The target was a winged helix-turn-helix domain-containing protein from unclassified Spirochaetota, possibly one domain of it: MSKAAGEDRVVARIAECAETVAGALGEVGEINILRLSEYLGERSALTYQALGWLAHEGRIRYRQSESQVFVSLTEEEKRKHENDKSKRR

The starting binder was a 116-residue nanobody: EVQLVESGGGLVQAGGSLRLSCAASGSIADFKVVGWYRQAPGKQRVVVASIFGDSFIKYSNSVKGRFTISRDNAKNTVYLQMNSLKPEDTAVYYCWLLRSEDGDYWGQGTQVTVSS

Modelled complex:
């Protein structure tokens, strides 16, 4: 396989991780960003890139409380997540 | 306060299987994540498998395809089926429950030893 496929694979991994993060947030609501990679069993760098991906797409929001930062889906994305679940038996 | 008790660990040859169980002592009224961590000698404790909410499951890459996490809500029990075990799976395995942002709940751990 060519070297160009390797570069596409990095972006594909980020996009895949982003969907994993969105799925987890949809189920649990809000997660401390410092614990997210640990809970997913994923590298922190990949997880932060995935958060940036979701932020750029307007799918997450952050809440800062004292020295901690939490992340959750936007209200629109939460509704989309719940609608997708209810369409599945 | 919920107590978690693991069972099912032991000594097994490479290629073998074990099934771990984690029994919770009471009602788990509000939890975000349930899962299994492991800690090998001299290493950090790391997640092996997690269930987020009702059914969103994530495995670490090192166990994907070999381990299966499940739970039985009626029995307040979480399971880890471990197949195709390798020496690098040798560790103390901990049951873990995250209930709200206020904290983690941990079992005492069960030793899994995989000989070559």
């Amino acid at each position: 396989m060519s070297k160009a496929a390797g570069e596409d694979r990095v972006v594909a991994r980020i996009a895949e991780c982003a969907e994993t993060v969105a799925g987890a947030l949809g189920e649990v609501g809000e997660i401390n960003i410092l614990r997210l990679s640990e809970y997913l069993g994923e590298r922190s760098a990949l997880t932060y890139q995935a958060l940036g991906w979701l932020a750029h797409e307007g799918r997450i929001r952050y809440r800062q409380s004292e020295s901690q930062v939490f992340v959750s889906l936007t209200e629109e994305e939460k509704r989309k997540h719940e609608n997708d679940k209810s369409k599945r038996r | 306060e919920v107590q978690l008790v693991e069972s099912g660990g032991g000594l097994v040859q490479a290629g073998g299987s074990l099934r771990l169980s984690c029994a919770a002592s009471g009602s788990i009224a509000d939890f975000k994540v349930v899962g299994w961590y492991r800690q090998a000698p001299g290493k950090q404790r790391v997640v092996v498998a997690s269930i987020f909410g009702d059914s969103f499951i994530k495995y670490s890459n090192s166990v994907k395809g070999r381990f299966t996490i499940s739970r039985d809500n009626a029995k307040n029990t979480v399971y880890l089926q471990m197949n195709s075990l390798k020496p690098e799976d040798t560790a103390v395995y901990y049951c873990w429950l995250l209930r709200s942002e206020d904290g983690d709940y941990w079992g005492q751990g069960t030793q899994v030893t995989v000989s070559s």

The site centered on a helical patch of target Ala24, Val28, Tyr39 and Leu40, bordered by glutamates and target Arg35. In the binder's CDR2 loop, Phe52 covered this patch, with Phe56 and Lys58 alongside. From CDR3, Trp96 and Leu98 rested against target Tyr39, while framework Tyr37 hydrogen-bonded to target Glu38.

Numbering is sequential along each chain, and residues belong to the binder unless marked as the target's. All structures and binding changes were computed, not measured. Each step modified the working design, meaning the best so far.

In step 1, changing phenylalanine 52 to leucine and phenylalanine 56 to glutamine was predicted to be very harmful to binding. The rings had covered the central patch and neighboring target Thr20, Gly23 and Glu27. The variant could not be placed reliably, plausibly because too much nonpolar surface was removed.

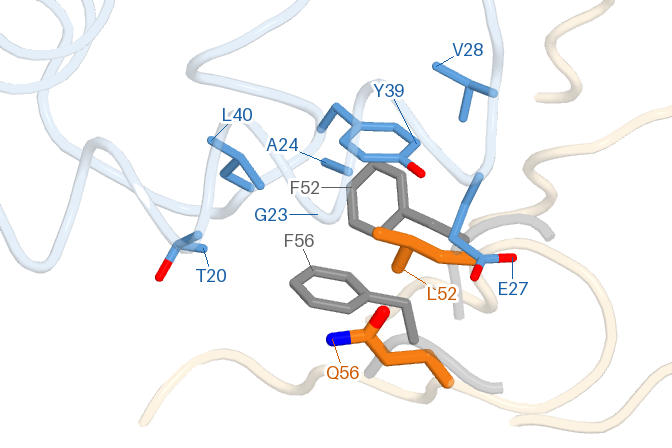
Phenylalanine 52 to leucine and phenylalanine 56 to glutamine near target Ala24 and Tyr39, with old side chains gray, new ones orange and target residues blue. Only one of the repeated predictions is pictured each time, with dashes for its possible hydrogen bonds; the text goes by what most predictions agree on, which may be fewer bonds.

In step 2, the substitutions phenylalanine 52 to methionine, phenylalanine 56 to glutamine and lysine 58 to histidine greatly hurt predicted binding. Both rings were again removed, along with a lysine that had hydrogen-bonded to the backbone of target Leu40. No dependable complex emerged.

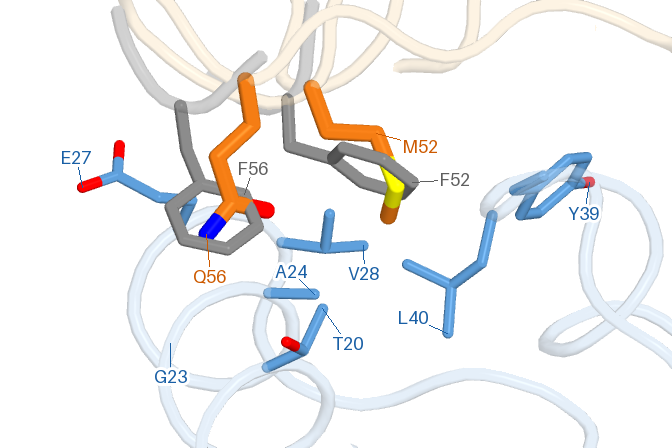
Phenylalanine 52 to methionine and phenylalanine 56 to glutamine near target Ala24 and Leu40.

Modeling of step 3 suggested that aspartate 54 to alanine, phenylalanine 56 to leucine and leucine 98 to proline loosened binding. Leu56 kept target Gly23 and Ala24 but lost target Thr20 and Glu27, so reduced coverage may have contributed. Position 54 remained marginal, Pro98 still met target Tyr39, and Val33 newly joined it.

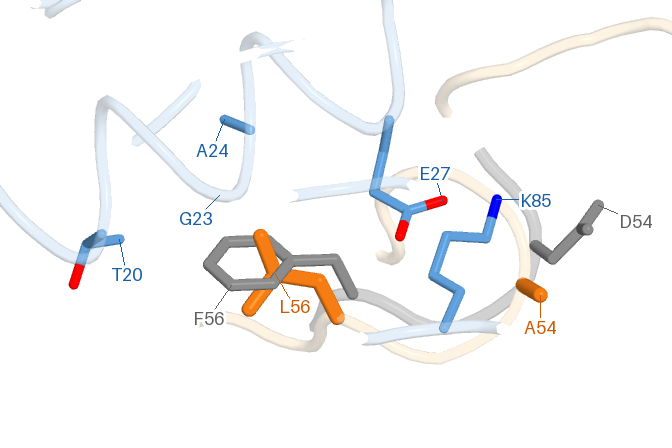
Phenylalanine 56 to leucine and aspartate 54 to alanine near target Thr20 and Glu27.

In step 4, changing glutamate 101 to proline and aspartate 104 to glutamate was predicted to be beneficial. Glu101 had lain near target Glu30, and proline removed that likely repulsion while packing against target Phe70. Glu104 preserved the salt bridge to target Arg35. Although Ser50 and Lys58 lost their hydrogen bonds to the target backbone, this variant became the working design.

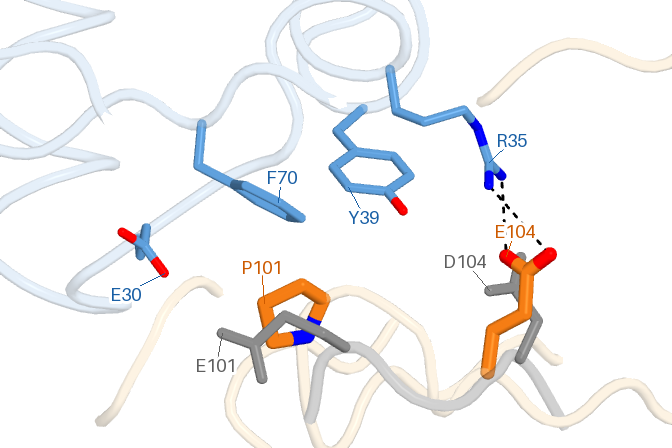
Glutamate 101 to proline and aspartate 104 to glutamate near target Glu30, Arg35 and Phe70.

In step 5, converting lysine 32, phenylalanine 52 and phenylalanine 56 each to leucine greatly hurt predicted binding. Leu32 maintained contact with target Val28, but Leu52 reached only that residue and Leu56 only target Ala24. Hydrophobicity apparently could not replace the breadth of the rings, despite added hydrogen bonds from Ser50 and Asp54.

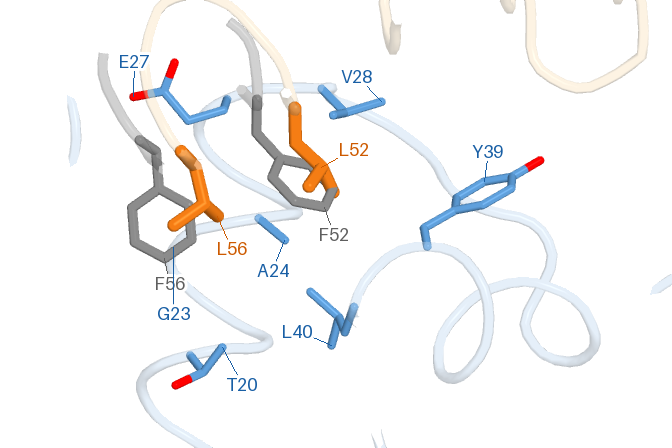
Phenylalanines 52 and 56 to leucine near target Ala24 and Val28.

The step 6 model suggested that phenylalanine 52 to proline and proline 101 to tyrosine sharply loosened binding. The replaced residues had contacted the central patch and target Phe70, respectively, and the variant's placement was uncertain. Proline at 52 may have distorted CDR2 as well as removing its central ring.

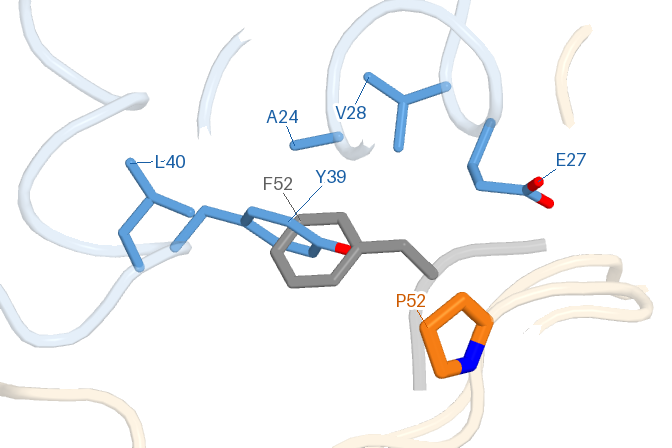
Phenylalanine 52 to proline near target Val28 and Tyr39.

In step 7, changing glycine 53 to arginine and proline 101 to valine was computed to be very harmful. Arg53 lay against target Glu27, Val101 retained target Phe70, and Lys58 lost target Thr20. These modest differences did not explain so large a decline.

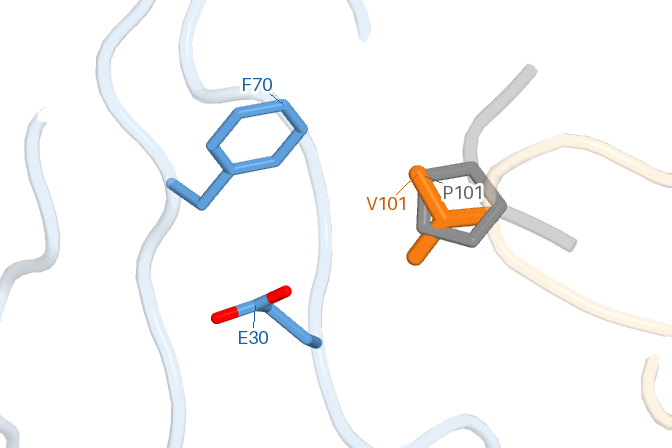
Proline 101 to valine near target Glu30 and Phe70.

In step 8, the substitutions glycine 53 to lysine and leucine 98 to alanine severely hurt predicted binding. No reliable arrangement was found. Gly53 had only grazed target Glu27, but its backbone flexibility may have mattered, and alanine offered less surface than leucine for target Tyr39.

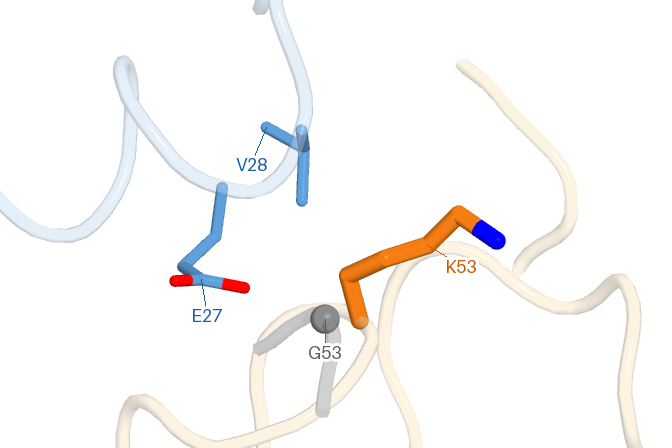
Glycine 53 to lysine near target Glu27 and Val28.

Modeling of step 9 suggested that lysine 58 to tyrosine and leucine 98 to isoleucine greatly loosened binding. Lys58 had rested on target Thr20 and Leu40, and Leu98 on target Tyr39. The new contacts could not be assigned, though a rigid ring or altered branching may have fitted poorly.

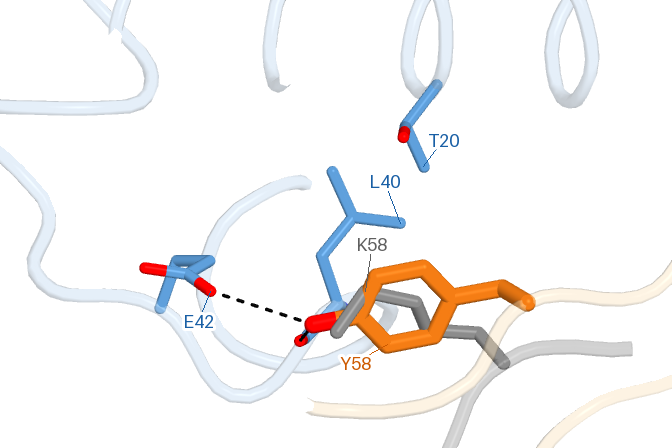
Lysine 58 to tyrosine near target Thr20, Leu40 and Glu42.

In step 10, changing serine 50 to valine, phenylalanine 52 to tyrosine and phenylalanine 56 to asparagine was predicted to be very harmful. Valine removed a hydroxyl near target Tyr39, while the other substitutions added polarity where rings had covered largely nonpolar surface. Either could explain why no convincing complex formed.

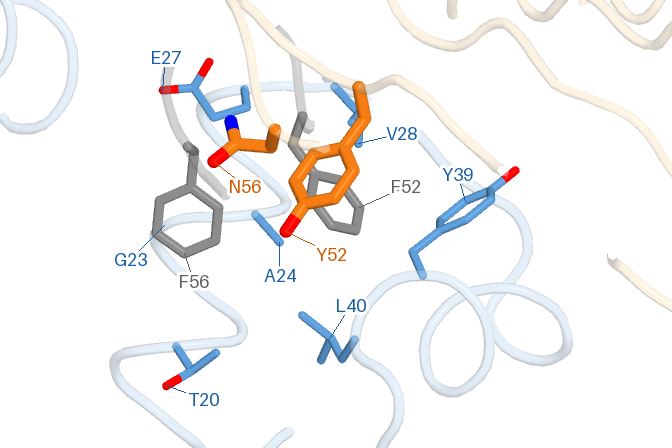
Phenylalanine 52 to tyrosine and phenylalanine 56 to asparagine near target Ala24 and Val28.

In step 11, the substitutions valine 33 to asparagine and leucine 98 to valine greatly hurt predicted binding. Val33, in CDR1, had lightly touched target Val28, and Leu98 had met target Tyr39. The variant lacked a dependable placement, perhaps because both replacements offered less hydrophobic surface.

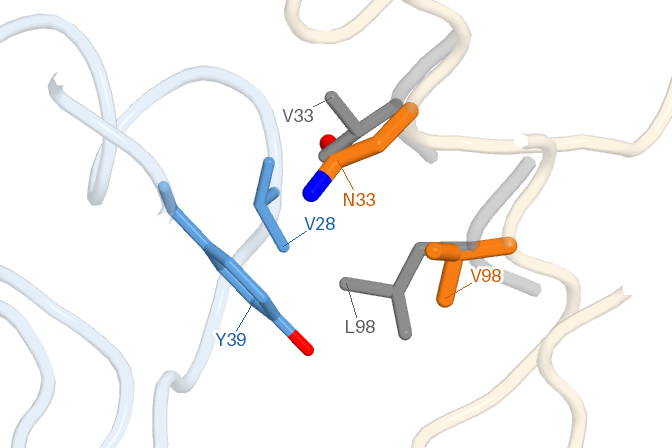
Valine 33 to asparagine and leucine 98 to valine near target Val28 and Tyr39.

The step 12 model suggested that lysine 58 to proline and glutamate 104 to aspartate sharply loosened binding. Pro58 lost target Thr20 and scarcely reached target Leu40. Asp54 gained a salt bridge to target Lys85 and a backbone hydrogen bond to target Glu27, but approached the latter's negative charge. Since Asp104 still paired with target Arg35, proline seemed the likelier cause, although it was not tested alone.

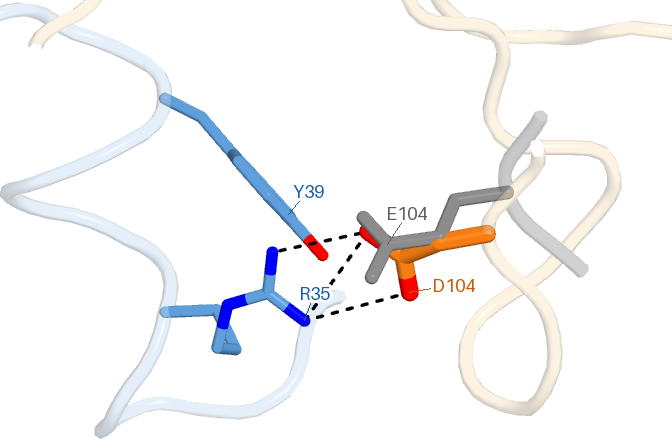
Glutamate 104 to aspartate near target Arg35 and Tyr39.

In step 13, changing serine 50 to tryptophan, phenylalanine 52 to glycine and aspartate 102 to glutamate was computed to be very harmful. Ser50 and Asp102 had only brushed target Tyr39 and Gln68, respectively, whereas Phe52 had been central. No reliable complex resulted, suggesting that bulk at 50 could not replace the missing ring.

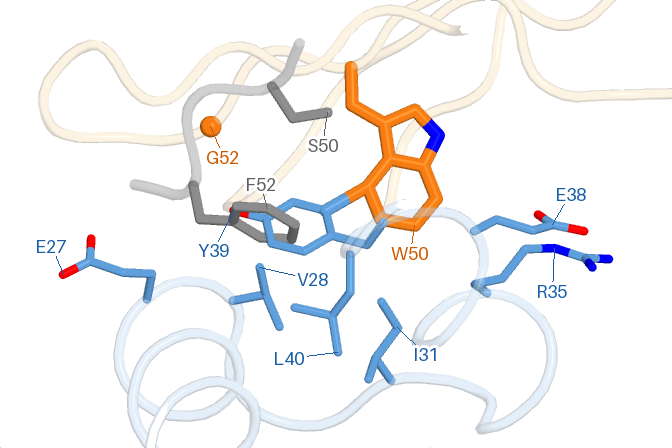
Phenylalanine 52 to glycine and serine 50 to tryptophan near target Val28 and Tyr39.

In step 14, the substitutions lysine 58 to isoleucine and tryptophan 96 to isoleucine hurt predicted binding. Ile58 kept target Leu40 but lost target Thr20, Ile96 hardly reached target Tyr39, and Tyr37 lost its hydrogen bond to target Glu38. New hydrogen bonds from Ser100 and Glu104 apparently did not compensate.

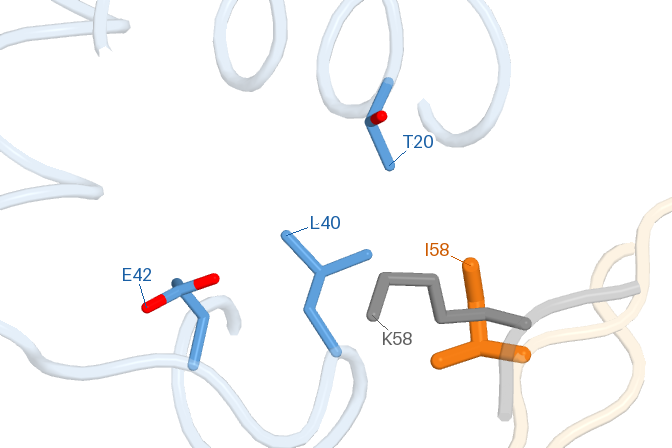
Lysine 58 to isoleucine near target Thr20 and Leu40.

Modeling of step 15 suggested that phenylalanine 52 to tryptophan and phenylalanine 56 to arginine greatly loosened binding. Both phenylalanines had met the helix around target Ala24, and the variant could not be positioned with confidence. Tryptophan may have been too large, or arginine too polar, for this surface.

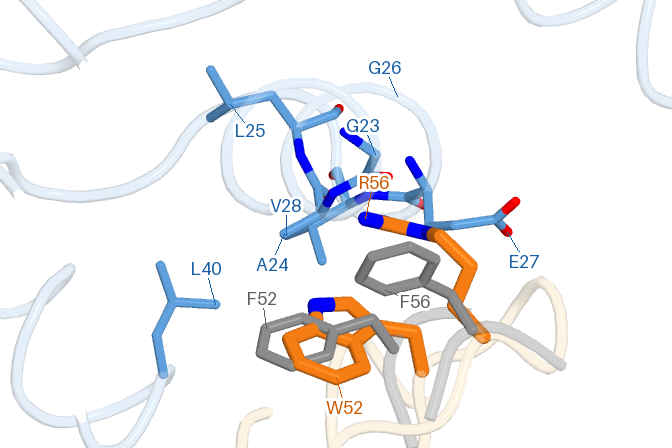
Phenylalanine 52 to tryptophan and phenylalanine 56 to arginine, overlaid on the earlier design's pose near target Ala24 and Glu27.

In step 16, changing valine 33 to isoleucine and lysine 58 to arginine was predicted to be beneficial. The larger Ile33 packed against target Val28 and Tyr39, where valine had made little contact. Arg58 retained target Thr20 and Leu40 and restored the hydrogen bond to the latter's backbone, while Ser50 regained its bond to the backbone of target Tyr39. Extra reach with unchanged chemistry probably helped, and both substitutions entered the working design.

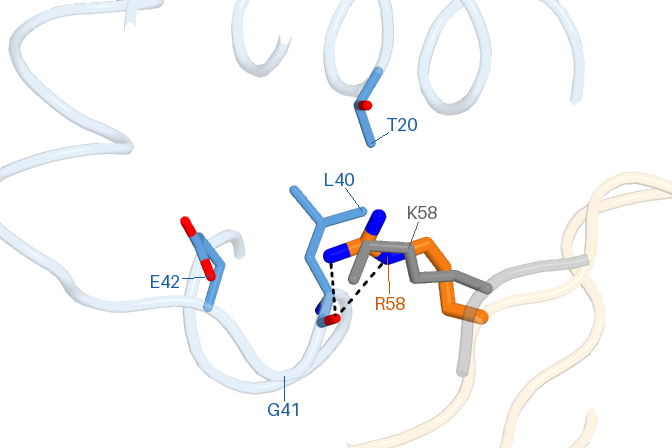
Lysine 58 to arginine near target Thr20, Leu40 and Glu42.

In step 17, the substitutions phenylalanine 52 to tyrosine and tryptophan 96 to tyrosine hurt predicted binding. Both tyrosines hydrogen-bonded to target Tyr39, but position 52 stopped packing against target Tyr39 and Leu40. Ser50 lost its hydrogen bond, and Arg58 its packing with target Leu40. The new polar contacts seemed worth less than those displaced.

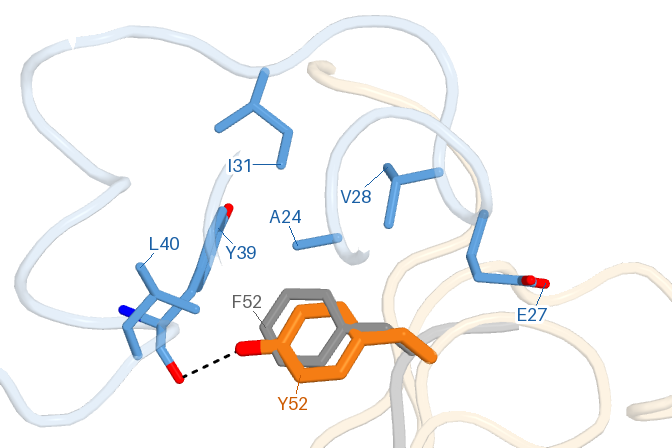
Phenylalanine 52 to tyrosine near target Tyr39 and Leu40.

The step 18 model suggested that phenylalanine 31 to valine, aspartate 54 to glutamine and aspartate 102 to threonine tightened binding. Gln54 removed a negative charge beside target Glu27, and Thr102 settled against target Phe70, whereas Asp102 had lacked a consistent partner. Position 31 made no lasting contact in either form. The contributions were not separated, and all three substitutions were kept.

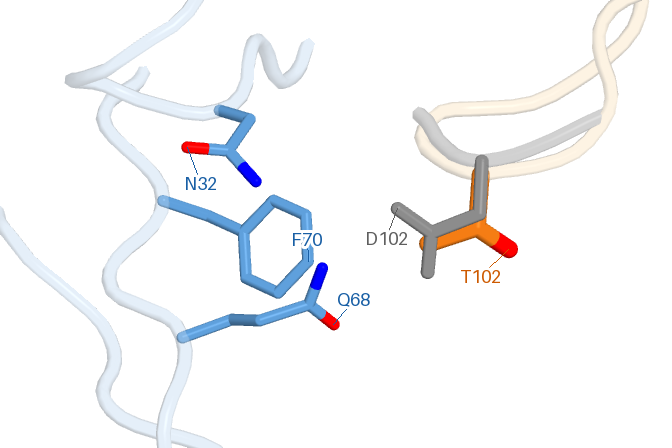
Aspartate 102 to threonine near target Gln68 and Phe70.

The best design combined steps 4, 16 and 18 and was predicted to bind far better than the start: EVQLVESGGGLVQAGGSLRLSCAASGSIADVKIVGWYRQAPGKQRVVVASIFGQSFIRYSNSVKGRFTISRDNAKNTVYLQMNSLKPEDTAVYYCWLLRSPTGEYWGQGTQVTVSS

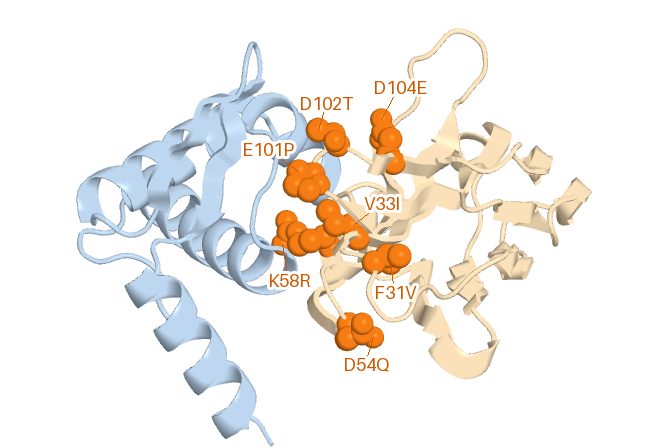
The final complex, with the target pale blue, the binder pale orange and side chains that differ from the start as orange spheres.

Overall, the predictions favored phenylalanines at 52 and 56 over the target's helical patch, with hydrophobic Ile33, Trp96 and Leu98 around target Tyr39 and Lys32 against target Val28. Hydroxyl-bearing Tyr37 and Ser50 supplied hydrogen bonds. In the confidently modeled final interface, Arg58 formed a salt bridge with target Glu42, as did Glu104 with target Arg35. Neutral residues were preferred to acids at 54, 101 and 102, with Pro101 and Thr102 against target Phe70.

The predictions disfavored every variant that replaced Phe52, Phe56, Trp96 or Leu98, put a basic residue at 53, or gave position 58 a residue other than lysine or arginine. Because substitutions always came in groups, these individual preferences remained inferences. Together they favored preserving the aromatic core, extending its neighbors conservatively and keeping acidic side chains away from target Glu27 and Glu30.